Q: What is the target?

A: A beta/gamma crystallin from Gammaproteobacteria. The site is a surface of strands and loops, mixing hydrophobic and charged side chains.

Q: The target sequence is: MMSNLMRSCVAASIVFVAGQANAACKISEHWDFQGQTGVVQDNDYVRFAVQGSPEDRHLPARKNRTFWDPSWRNMISAVELSPNCKAVFFMTPGLGQGHVLVKETTPRLPENINDKTQGMICECTN

The starting design, a 66-residue minibinder, is: MKLTKEELIYRIPNTKGLVELLEKYNEKQKEKGIKVSPFGIVTLKDLVSAFTKEELEEILEKYENQ

This is the structural model for those sequences.
């Protein structure tokens, strides 16, 4: 009898995963979510450099699904996080070595981060 | 095998591993009574200073096969 309830708890875990299907981190060029926008999906790594460039070689390698988009280099001013998502920004100075973990939607990234990002990841728990 | 802490940190292979490392760093700062900035820059040197090799190996092992 109790083993059936434990199997029901496993089914509840499946429902929880289904509830998180569209989680993402949305970035914006200007404060207050203005200007150009981009969407970074859960577990995606975006390197803001031309692949193989000196700027790219300083960024850490990750096993994530990886994209190269130099148009976002030093451009991010705001981030909107889906529920249960966090972003990590890779910073200058310390390219590939400086990390900022952002855990909440931030319409105005502070001056030490604003327009200084070299890459990012988005991590969402389901 | 004699990896440095820097080599261990670079071998943490995925997003979940990096996020866990940074969250544990913030926990360690709180345990010392240091205010955790929501936008603080955490450098490789900060991570090397804050973690033992054993702690880094545990995180690496947890995520290496994901």
């Amino acid at each position: 009898m109790m083993s059936n309830l434990m199997r029901s708890c496993v089914a509840a875990s499946i429902v929880f995963v289904a509830g998180q299907a569209n989680a993402a981190c949305k970035i914006s060029e200007h404060w207050d979510f203005q200007g150009q926008t981009g969407v970074v999906q859960d577990n995606d790594y975006v390197r803001f450099a031309v692949q193989g460039s000196p700027e790219d070689r300083h960024l850490p390698a990750r096993k994530n699904r990886t994209f190269w988009d130099p148009s976002w280099r030093n451009m991010i001013s705001a981030v909107e996080l889906s529920p249960n998502c966090k972003a990590v920004f890779f910073m200058t100075p310390g390219l590939g070595q400086g990390h900022v973990l952002v855990k909440e939607t931030t319409p105005r990234l502070p001056e030490n981060i604003n327009d200084k990002t070299q890459g990012m990841i988005c991590e969402c728990t389901n | 095998m004699k990896l440095t802490k820097e080599e261990l940190i670079y071998r943490i292979p995925n997003t979940k591993g990096l996020v866990e490392l940074l969250e544990k760093y913030n926990e360690k700062q709180k345990e010392k009574g240091i205010k955790v900035s929501p936008f603080g820059i955490v450098t490789l040197k900060d991570l090397v200073s804050a973690f033992t090799k054993e702690e880094l190996e545990e995180i690496l092992e947890k995520y290496e096969n994901q």

How are its mutations judged?

A: Each candidate is compared with the parent sequence, the best design so far. All structures and effects come from computational prediction rather than measurement.

Q: The binder's loop residue Ile41 rests on target Gly98 and Val100. Would Ile41 to Leu bind less well?

A: No, it is predicted to bind about as well, so Ile41 stays. Leucine keeps those contacts and adds target Met91 and His99. Either hydrophobic shape seems to fit.

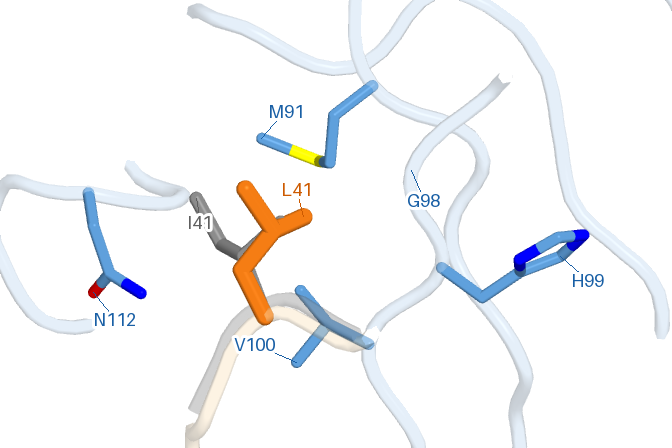
Ile41 to Leu near target Met91, Gly98, His99 and Val100, with the old side chain gray, the new one orange and target residues blue. Dashes in these pictures mark polar contacts in a single prediction; the description keeps to bonds found in a majority of the models.

Q: Leu47, in the binder's third helix, only grazes target His99. Does Leu47 to Ile cost any binding?

A: No, predicted binding holds, and the parent stands. Isoleucine is just as marginal a contact.

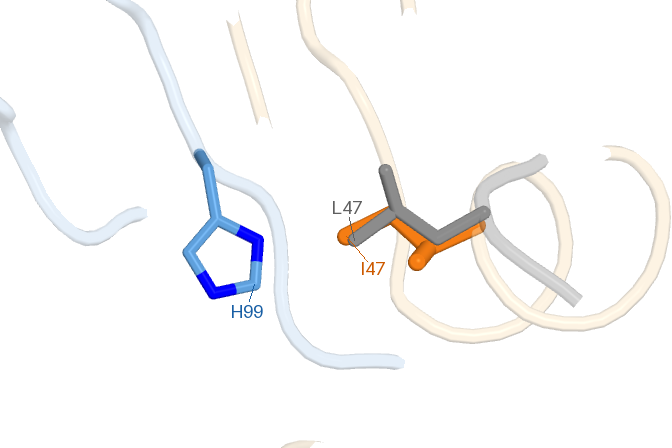
Leu47 to Ile beside target His99.

Q: What's the verdict on Leu47 to Val, at that same spot?

A: Indifferent: no real change is predicted, and Leu47 remains. Valine makes no consistent contact with the target, suggesting this position contributes little.

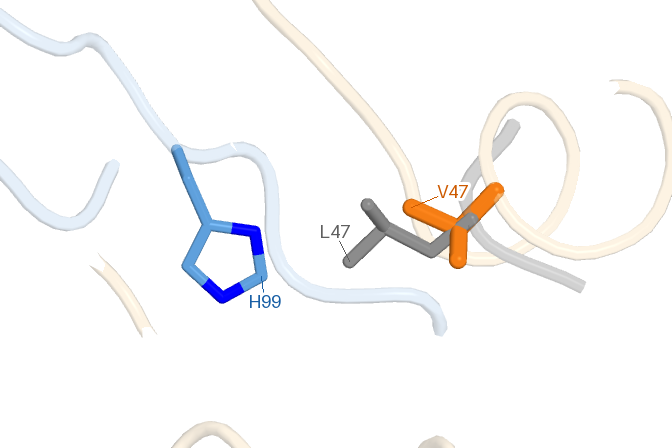
Leu47 to Val, with target His99.

Q: Glu23, in the binder's second helix, forms a salt bridge with target Lys86. Would Glu23 to Tyr weaken binding?

A: Yes, predicted binding is far weaker. Tyrosine lies against target Lys86, Leu101 and Lys103, but that packing apparently cannot replace the charge pair.

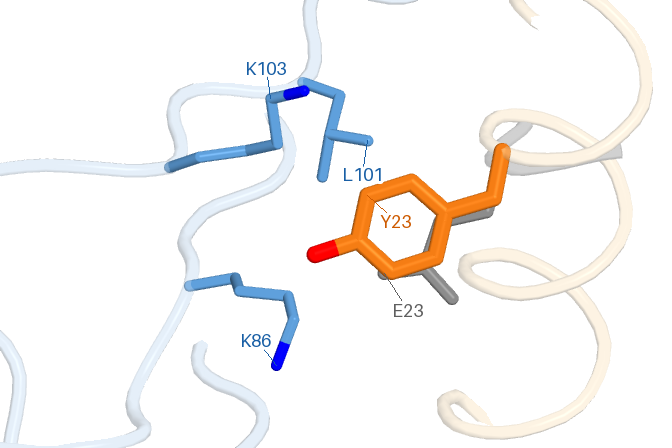
Glu23 to Tyr among target Lys86, Leu101 and Lys103.

Q: Does Glu23 to Ala, at the same salt bridge, cost anything?

A: Yes, binding is lost in the prediction, though less than with tyrosine. Alanine only brushes target Leu101. Both replacements remove the negative charge facing Lys86, the likely shared cause, so Glu23 stays.

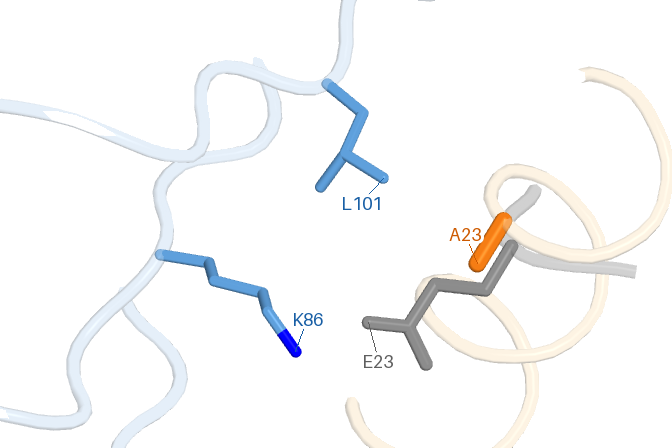
Glu23 to Ala near target Lys86 and Leu101.

Q: The binder's loop residue Val42 hydrogen bonds through its backbone to target His99. What's the verdict on Val42 to Leu?

A: Indifferent: modelled binding is about the same, and the parent is unchanged. Leucine preserves the bonding, as one might expect when main-chain atoms do the work.

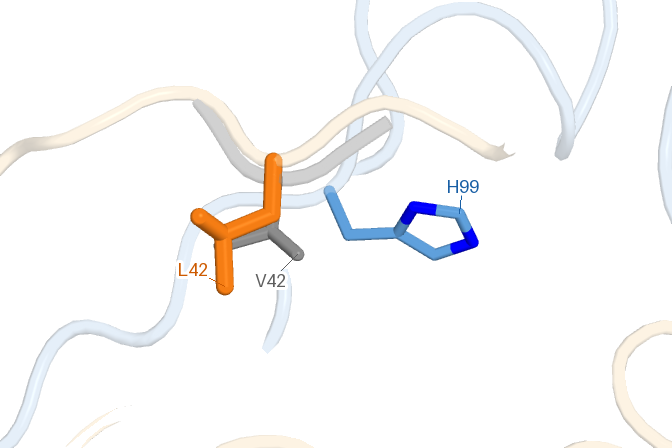
Val42 to Leu beside target His99.

Q: Pro38, in a binder loop, has only a glancing contact with target Leu101. Would Pro38 to Lys bind less well?

A: No, it is predicted to bind better, and this candidate becomes the parent sequence. Lysine forms a salt bridge with target Glu104. The gain probably comes from pairing with an acidic side chain that proline leaves unused.

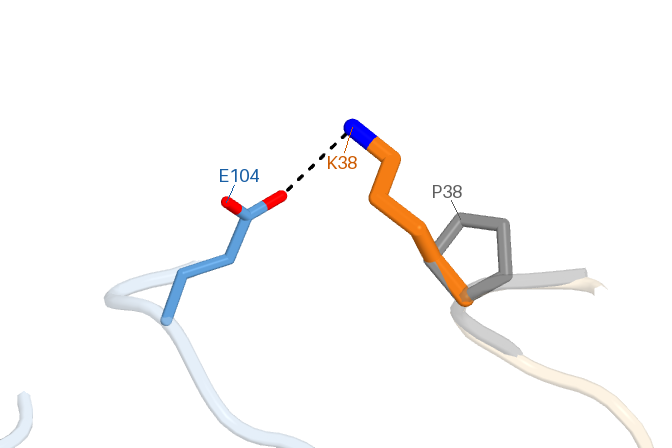
Pro38 to Lys, with target Glu104.

Q: Pro13, in the binder's first helix, sits against target Lys63. Does Pro13 to Tyr cost us anything?

A: No, computed binding holds, and Pro13 is retained. Tyrosine contacts target Pro60 and His99, hydrogen bonding to the latter. Meanwhile the binder's Leu18 loses touch with target His99 and Ile121, so gains and losses may cancel.

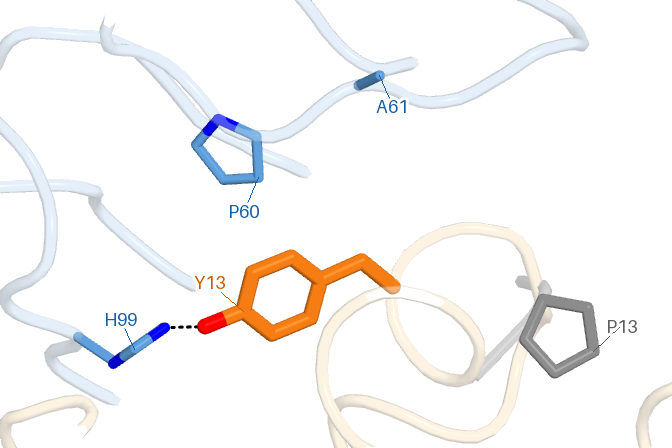
Pro13 to Tyr near target Pro60, Ala61 and His99, with the old binder overlaid on the new pose.

Q: Tyr10, in the same helix, lies against target Pro60 and Gln97 and hydrogen bonds to Gln97. What's the verdict on Tyr10 to Leu?

A: Unfavorable: weaker predicted binding, so Tyr10 stays. Leucine only skims target Pro60 and Ala61. It is hydrophobic, but probably lacks the reach and broad face of the tyrosine ring.

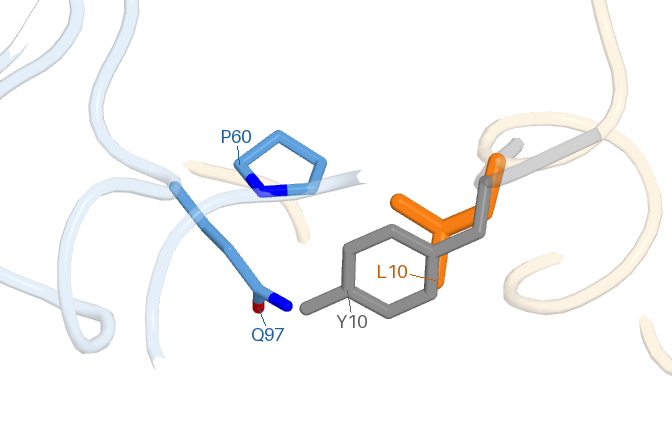
Tyr10 to Leu near target Pro60 and Gln97.

Q: The binder's loop residue Phe39 nestles among target Val102, Thr106, Pro110 and Ile113, with a backbone hydrogen bond to Asn112. Would Phe39 to Trp bind less well?

A: Yes, far less well in the model, and it is set aside. Tryptophan keeps Thr106, Pro110 and Ile113 but loses Val102 and the hydrogen bond. The larger ring likely cannot settle into this mostly hydrophobic pocket.

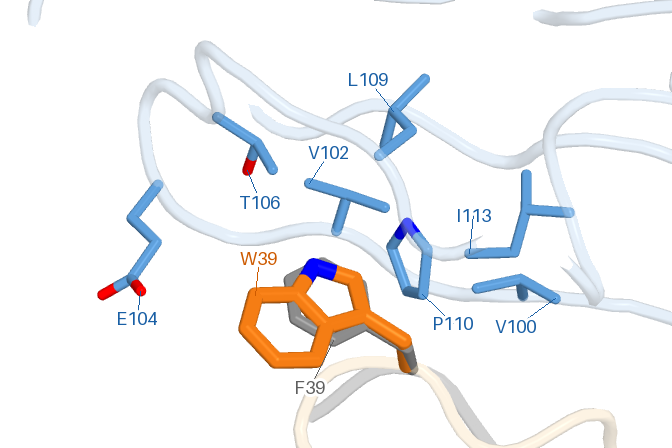
Phe39 to Trp amid target Val102, Thr106, Pro110 and Ile113.

Q: Next in that loop, Gly40 makes only faint contact with target His99 and Val100. Does Gly40 to Tyr carry a cost?

A: Yes, predicted binding drops, and Gly40 remains. Tyrosine's contacts are equally faint, so they don't explain the loss. The loop may need a backbone shape that glycine adopts more easily.

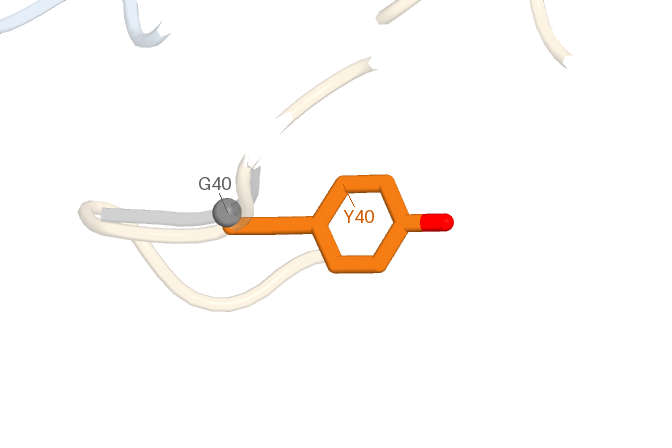
Gly40 to Tyr, with no target residue close enough to draw.

Q: Ile12, in the binder's first helix, makes a backbone hydrogen bond to target Arg62. What's the verdict on Ile12 to Gln?

A: Indifferent: no real change is expected, so the parent stands. Glutamine loses the bond and hardly meets Arg62, which suggests the bond is dispensable.

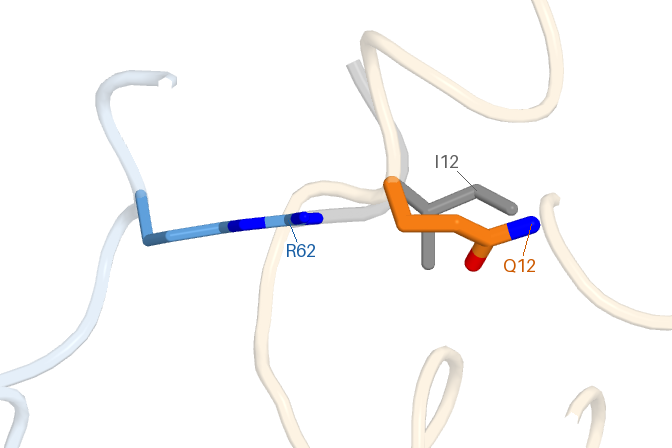
Ile12 to Gln beside target Arg62.

Q: Lys16, in the loop after that helix, leans on target Glu123. Would Lys16 to Arg weaken binding?

A: No, it is predicted to bind better, and it joins Lys38 in the new parent sequence. Arginine forms a salt bridge with target Asp42, packs against Asn43 and hydrogen bonds to the backbone of Cys124. The charge is unchanged, so the advantage probably lies in the broad guanidinium group, which can engage several partners at once.

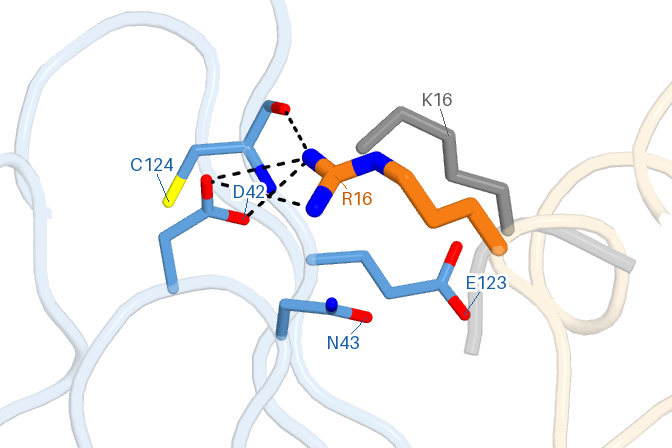
Lys16 to Arg among target Asp42, Asn43, Glu123 and Cys124.

Q: In this parent, the binder's Tyr10 rests on target Leu95. Does Tyr10 to Glu cost any binding?

A: Yes, the predicted loss is large. Glutamate leaves Leu95 and scarcely reaches target Ala61. A short, charged side chain is likely a poor substitute for a ring on a hydrophobic partner.

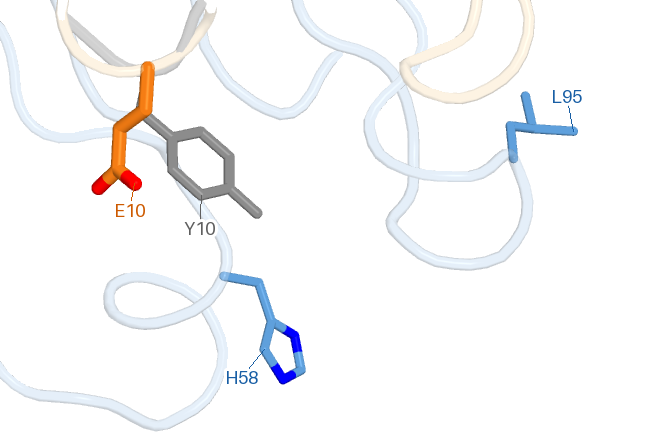
Tyr10 to Glu near target His58 and Leu95.

Q: What's the verdict on Tyr10 to Arg, starting from that same Leu95 contact?

A: Unfavorable: weaker modelled binding, though milder than with glutamate, and Tyr10 is kept. Arginine only brushes target Arg62. The binder's Ile12 and Thr15 gain hydrogen bonds, but its Arg16 loses target Asp42, Asn43 and Cys124. With hydrophobic, acidic and basic replacements all falling short, the aromatic ring seems to matter.

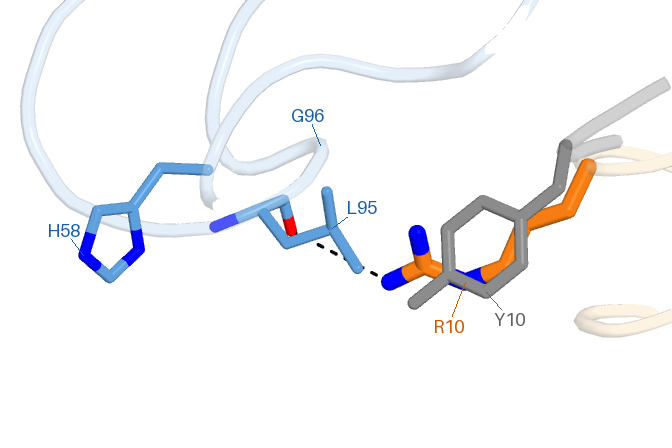
Tyr10 to Arg near target His58, Leu95 and Gly96.

Q: The binder's Phe39 still occupies its pocket and bonds to target Asn112. Would Phe39 to Pro bind less well?

A: Yes, predicted binding is far weaker, and Phe39 stays. Proline retains only target Val102, and the binder's neighboring Lys38 loses its salt bridge to Glu104. Proline is small, restricts the backbone and has no amide hydrogen to donate, so it probably both underfills the pocket and disturbs the loop.

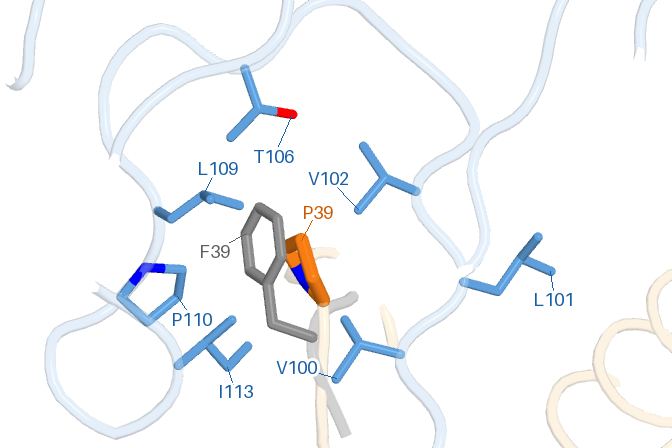
Phe39 to Pro near target Val102, Thr106, Pro110 and Ile113.

Q: Which design comes out best overall?

A: The one carrying Pro38 to Lys and Lys16 to Arg. It is predicted to bind far better than the start, with a confidently modelled interface.

Its sequence is: MKLTKEELIYRIPNTRGLVELLEKYNEKQKEKGIKVSKFGIVTLKDLVSAFTKEELEEILEKYENQ

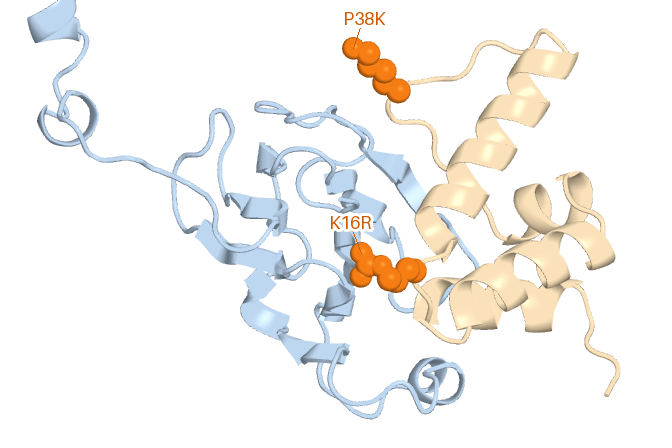
The final complex, with the target pale blue, the binder pale orange and the side chains that differ from the start as orange spheres.

Q: What does this target want from a binder?

A: The predictions favor hydrophobic packing supported by matched charges. On the binder, that means Phe39 in the pocket around target Val102, Pro110 and Ile113, and a tyrosine at position 10. It also means Glu23 facing target Lys86, Lys38 facing Glu104, and Arg16 facing Asp42.

The binder's Leu18, Val19 and Leu22 cover target strands around Val88, Phe90 and Leu101, though no candidate tests them. Binder position 41 accepts isoleucine or leucine, and position 42 bonds to target His99 with valine or leucine. Positions 12, 13 and 47 tolerate the changes tried.

The predictions argue against removing the charge at binder position 23, replacing the ring at 10, putting tryptophan or proline at 39, or exchanging Gly40 for a bulky residue such as tyrosine.